Our target is a MOSC domain-containing protein, with this sequence: MEQPTTAELEAGLDDVRSSPTDNGTLDLIVRRPEVDEREVLEIGELSVEEGLVGDNWVRKPSSRTDDGGPHPGMQLNIINSRVLALICPDPDRRALAGDQLAIDMDLTEANLPAWTRLAIGSAVIEVTDQPHTGCRKFSQRFGGDSLRFINSDVGGELKLRGINARVVQPGTITTGDAVRKL

We start from a 72-residue helical minibinder: MTKEDWKEFEKLQDEFITFYENLAKELGEDSPEYQELEKEDFDEFDELTYLLRKGESIKEKLEKIKELVERR

Modelled complex:
């Protein structure tokens, strides 16, 4: 069974807690052209209007917006790289999480409160106040123990499912780029 | 969110996940019957999780999810 157990997940928490607080690394870029499609990119383009260019966010309806359009505070889904490796030891399956960016950086509110700006490559993104939570598809792909883990009290404290951000300065990002607080 | 609310959420999440894991074994994980039944209830649960993380009141949604679990 490739799905991690609760014991395996808990054993990885110290490593997650050791994530860099600044000068992190962009480890994975995933574009989602359609609902169930995933494209791993070496180089991506970020735009204010579309988020990750070619991603389906720009076409996703939201019940939380006045016009039913995509939620501007959920433009980029970001997960900690160490968490992603913990929930999905097989690197070929990591894009299934659905996050556009995996970043090796402490994503806790203490380190990256809402409205913190991050420079990546020539782009700038801004952390939003919209929570990133585990859902049905996450449970189906990574198992019930993974869903329990990321939705736990500790999971919320450490932002194990991830954070949301929006693009505030367009630019090019490349796997391996430094992620720096502004 | 109080410690008591958090414990209640975690208990309910465990019951919810366990129920759907067992139902998947009974009906087949890929069956249309399982997926139709599960999707509707998970939409409600996903909203509960969102409200919890947003720091908003979860009392109304929590009661709704409890009723869904009890009907099974």
């Amino acid at each position: 069974m490739e799905q991690p157990t609760t014991a395996e997940l808990e054993a990885g928490l110290d490593d997650v807690r050791s994530s860099p607080t600044d000068n992190g690394t962009l480890d994975l870029i995933v574009r989602r052209p359609e609902v169930d499609e995933r494209e791993v990119l070496e180089i991506g383009e970020l735009s204010v209007e579309e988020g990750l260019v070619g991603d389906n966010w720009v076409r996703k309806p939201s019940s939380r917006t006045d016009d039913g359009g995509p939620h501007p505070g959920m433009q980029l889904n970001i997960i900690n790289s160490r968490v992603l490796a913990l929930i999905c030891p097989d690197p070929d399956r990591r894009a299934l999480a659905g996050d556009q960016l995996a970043i090796d950086m402490d994503l806790t509110e203490a380190n990256l409160p809402a409205w913190t700006r991050l420079a990546i490559g020539s782009a700038v993104i801004e952390v939003t106040d919209q929570p990133h939570t585990g859902c049905r598809k996450f449970s189906q792909r990574f198992g019930g123990d993974s869903l329990r883990f990321i939705n736990s009290d500790v999971g919320g404290e450490l932002k194990l499912r991830g954070i949301n951000a929006r693009v505030v300065q367009p630019g090019t990002i490349t796997t391996g780029d430094a992620v720096r607080k502004l | 969110m109080t410690k008591e609310d958090w414990k209640e959420f975690e208990k309910l999440q465990d019951e919810f996940i366990t129920f759907y894991e067992n139902l998947a074994k009974e009906l087949g994980e890929d069956s249309p019957e399982y997926q139709e039944l599960e999707k509707e209830d998970f939409d409600e649960f996903d909203e509960l999780t969102y409200l919890l993380r947003k720091g908003e009141s979860i009392k109304e949604k929590l009661e709704k999810i409890k009723e869904l679990v009890e009907r099974r």

The binder lays two helices across the site. Helix 1 follows the target from G144 to D153, with acidic side chains around the target's R148. Helix 2 covers the target's loop from Q130 to C135 and reaches its R136 and R64. Every structure and outcome here is computed, and none is measured.

Each variant is compared with the parent sequence, meaning the best design so far.

We begin with K54L, on helix 2, where the lysine rests against the target's P131. The swap is predicted to be damaging, and we keep the lysine. The variant has no reliable placement on the target, so its contacts cannot tell us why.

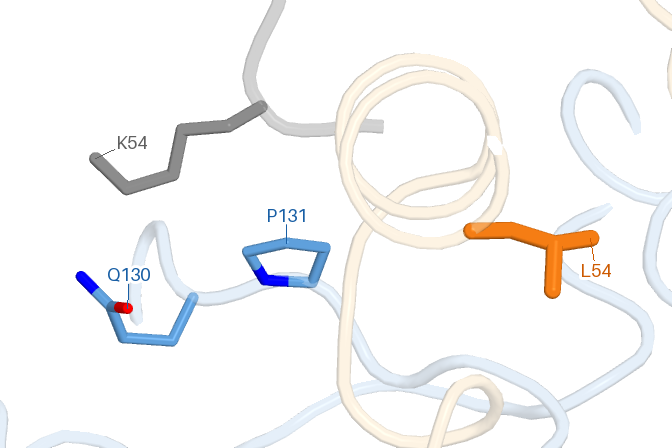
K54L laid onto the parent's pose near target Q130 and P131, with the old side chain gray, the new one orange and target residues blue. Each close-up shows one of several predicted models, with close polar atoms joined by dashes; the text goes by what most predictions agree on, which may be fewer bonds.

Next is Y50F. The binder's tyrosine lies against target R64 and P131 and hydrogen bonds to Q130. Removing its hydroxyl is predicted to be tolerated, with no clear gain, so the parent sequence stays. Phenylalanine loses the hydrogen bond, keeps R64 and P131, and adds the target's M74, suggesting that the ring matters more than the hydroxyl.

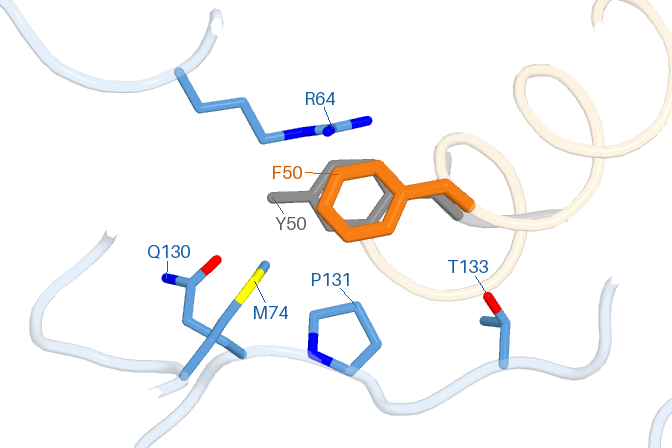
Y50F among target R64, M74, Q130 and P131.

Now take Q13H, I17H and F42V together. In the parent, Q13 hydrogen bonds to target N151, I17 sits against target G144, L147 and R148, and F42 leans on target R136. This variant ranks lower and is dropped. Its position on the target is uncertain, and with polar and nonpolar contacts changed at once, we cannot blame any one swap.

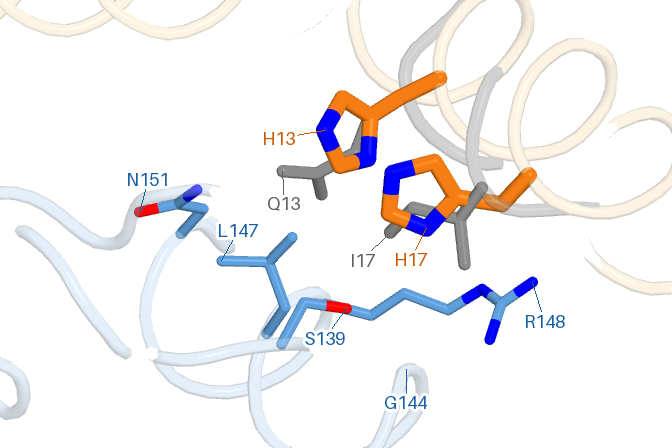
I17H and Q13H laid onto the parent's pose, with target G144, L147, R148 and N151.

Along helix 2, K39Y, T49D and K54M replace residues that touch the target's R136, T133 and P131, respectively. The combination is predicted to be damaging, and the parent stands. No dependable complex emerges, and the three effects cannot be separated.

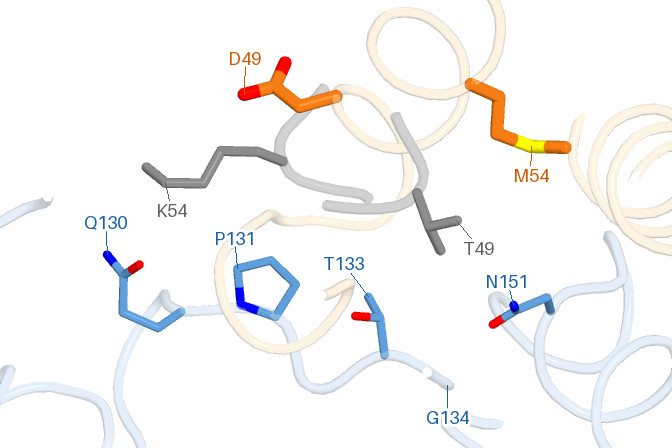
T49D and K54M laid onto the parent's pose, near target P131 and T133.

D46N exchanges an acid for its neutral amide where the binder meets the target's C135. It ranks far higher and becomes the parent sequence. Asparagine still touches C135. Elsewhere, the binder's Y50 gains target M74, while its R53 loses packing against target N151 and hydrogen bonds to the backbone of I150 and S152. These mixed changes do not readily explain so large a gain.

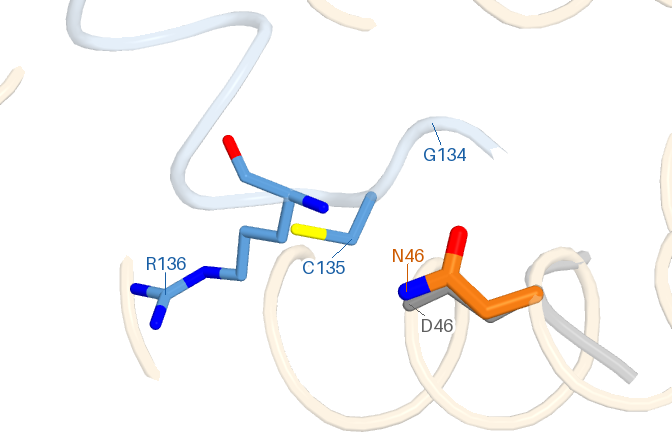
D46N beside target G134, C135 and R136.

With N46 in place, we turn to E4S, early in helix 1, where the glutamate has no lasting contact with the target. The swap is predicted to be strongly damaging, so E4 stays. The binder can no longer be placed with confidence. Contacts offer no explanation, though glutamate may support the binder's own helix better than serine does.

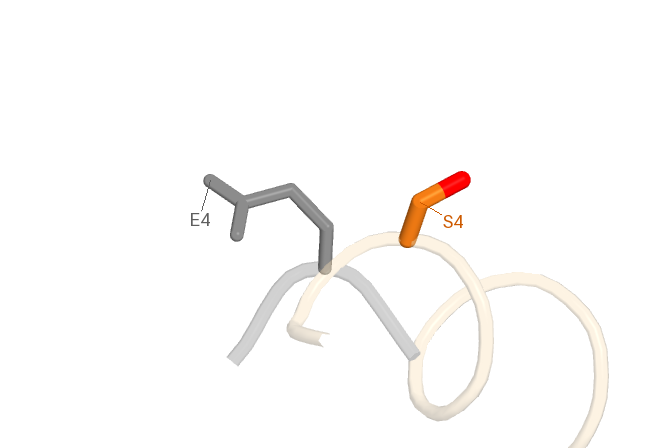
E4S, with no target residue near enough to be drawn.

K54L now comes up in the N46 background, again replacing a lysine that lies against target P131. The variant ranks far lower and is set aside. Leucine keeps the P131 contact, and the binder's R53 regains its packing against target N151 and its bond to the S152 backbone. The binder's E60 also comes close to the target's E109. Repulsion between those acids might contribute, but we cannot tell whether it applied to the earlier K54L variant.

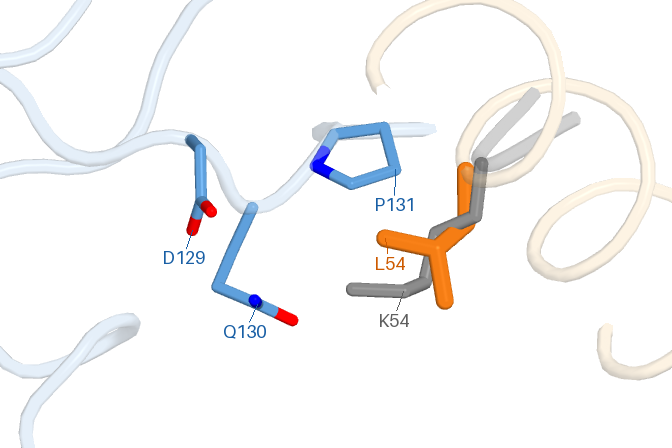
K54L near target D129, Q130 and P131.

Consider T18Y, F42G and R53T. The parent's T18 hydrogen bonds to target R148, and its F42 rests against target R136 and L147. Its R53 lies along target P131 and T133 and bonds to the backbone of N151. Together, the swaps rank far lower, and none is kept. The modelled binder finds no settled position. Shortening two large side chains plausibly strips away packing, and glycine may loosen the helix, but the individual costs are unknown.

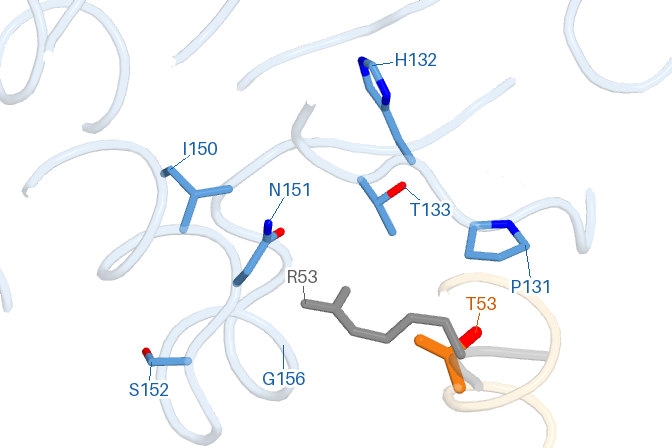
R53T with target P131, T133, N151 and their neighbors.

I17E puts an acid in place of the isoleucine that contacts target L147 and R148. This is predicted to be highly damaging, and the parent is unchanged. There is no trustworthy pose to inspect. An acid could in principle pair with R148, but the binder's D14 and E21 already do so. Position 17 probably serves to cover L147 and the arginine's hydrocarbon stem, a poor setting for a charge.

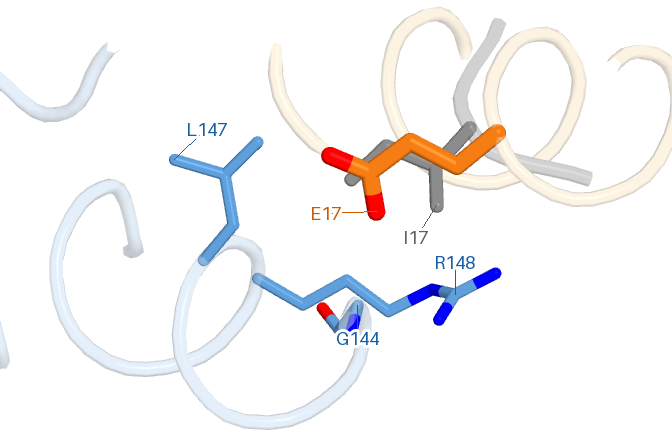
I17E laid onto the parent's pose, beside target G144, L147 and R148.

The next variant combines I17L, Y50F and L51D. I17 touches target L147 and R148, Y50 touches target R64, M74 and P131 while bonding to Q130, and L51 has no steady partner. The set is predicted to be advantageous, and all three swaps enter the parent sequence. L17 and F50 preserve the packing, though the bond to Q130 goes, and D51 forms a salt bridge with target R64. That new charge pair is a plausible source of the gain, since Y50F alone made little difference earlier, but no variant separates it from I17L.

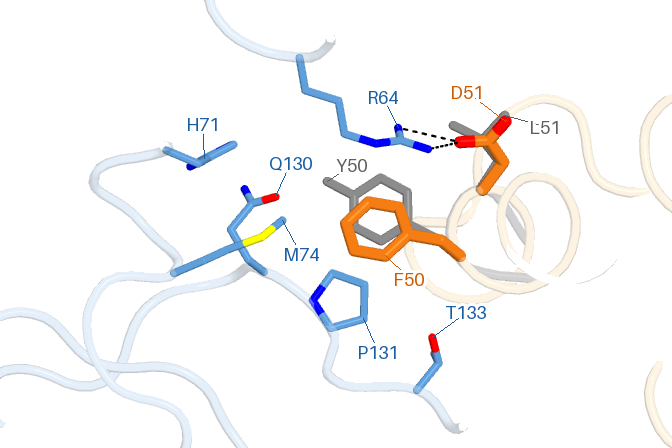
Y50F and L51D with target R64, M74, Q130 and P131.

F42A removes a ring that now lies against target C135, R136 and L147. The variant ranks far lower, so we retain phenylalanine. With alanine there, no convincing bound arrangement appears. A methyl group presumably cannot span this patch, and loss of the same ring may have contributed to the results of the combinations containing F42V and F42G.

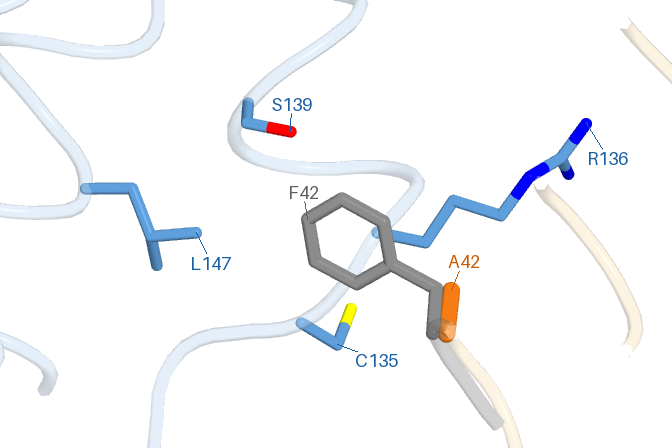
F42A among target C135, R136, S139 and L147.

F50I trades the ring that contacts target R64, M74 and P131 for a branched side chain. Isoleucine ranks lower and is not carried forward. It holds on to R64 alone, and the binder's W6 also loses touch with target G156. Being hydrophobic seems insufficient here without the ring's reach and flat shape.

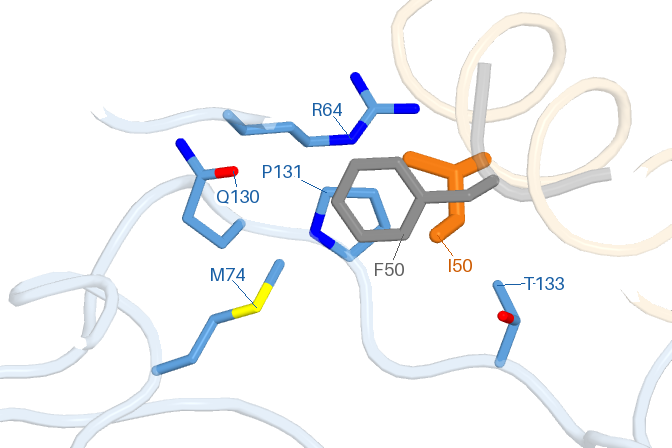
F50I beside target R64, M74 and P131.

Then comes N46D, which restores the starting aspartate where asparagine touches target C135. The swap is predicted to be advantageous, giving us a new parent sequence. Aspartate keeps C135 and adds a hydrogen bond to the backbone of target R136, which may account for the gain. Notice that opposite swaps at this position have each ranked higher. The parent acquired L17, F50 and D51 in between, so the preference may depend on the surrounding sequence.

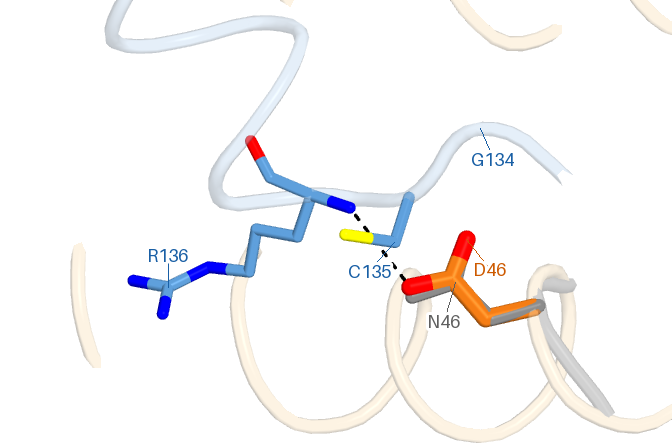
N46D next to target G134, C135 and R136.

F50A puts a methyl group where the ring meets target R64, M74 and P131. The predicted effect is severely damaging, and F50 remains. Alanine only grazes target T133, while the binder's K54 comes near the similarly charged R64 of the target. The series suggests that this position must fill its space: tyrosine and phenylalanine do, isoleucine partly does, and alanine leaves it nearly empty.

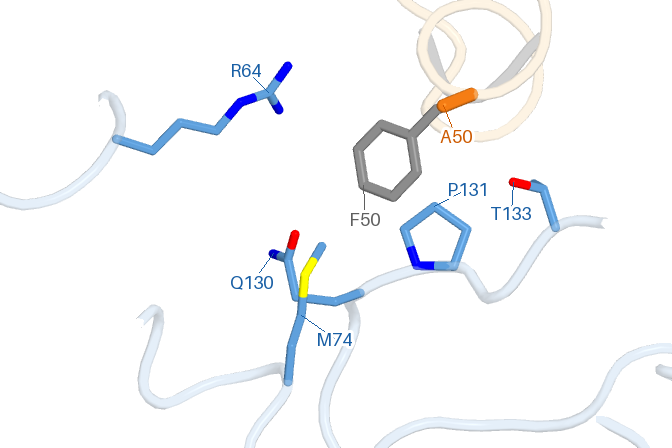
F50A with target R64, M74, P131 and T133.

K54A shortens a lysine that now hydrogen bonds to target Q130 as well as touching P131. It is predicted to be tolerated, ranking about level, and the parent is retained. Alanine still reaches P131 but loses the hydrogen bond. The charge thus looks dispensable in this background, so leucine's earlier results may reflect its shape or the different parents.

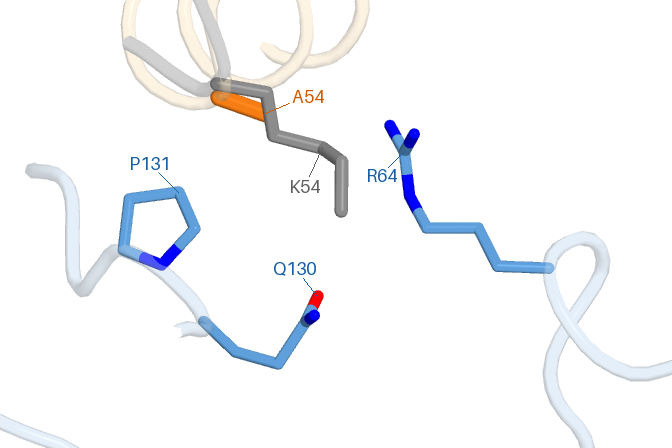
K54A near target R64, Q130 and P131.

The best design overall carries I17L, Y50F and L51D, with position 46 back at aspartate. It ranks far higher than the start, and its interface is predicted with confidence. Here is its sequence: MTKEDWKEFEKLQDEFLTFYENLAKELGEDSPEYQELEKEDFDEFDELTFDLRKGESIKEKLEKIKELVERR

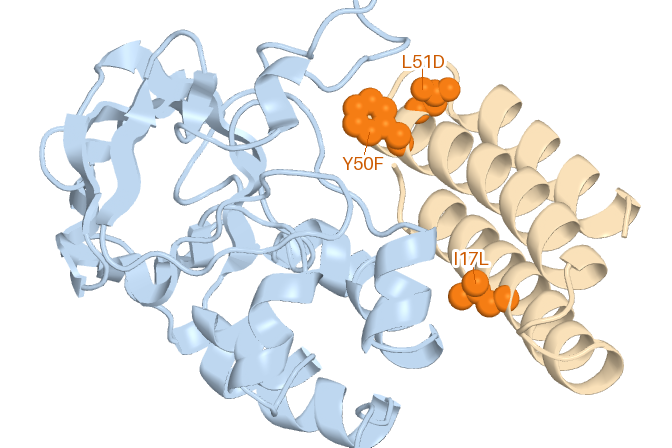
The final complex, with the target pale blue, the binder pale orange and side chains that differ from the start as orange spheres.

So what does this target want? The predictions favor aromatic side chains at binder positions 42 and 50, the first against target R136 and L147, the second against target R64, M74 and P131. At position 17 they favor a nonpolar residue, leucine or isoleucine, over target L147 and R148.

Around that packing, the favored design meets the target's arginines with acids: D14 and E21 for R148, E38 for R136, and E47 and D51 for R64. The binder's Q13 and T18 supply hydrogen bonds, and its T49 and R53 lie along the target's loop, although none of these residues is tested alone. Position 46 takes aspartate or asparagine depending on context, and position 54 accepts lysine or alanine in the best design.

For predicted binding, avoid shrinking the rings at 42 and 50, putting an acid at 17, or placing leucine at 54. Be wary, too, of serine at position 4, even though that position makes no steady contact with the target.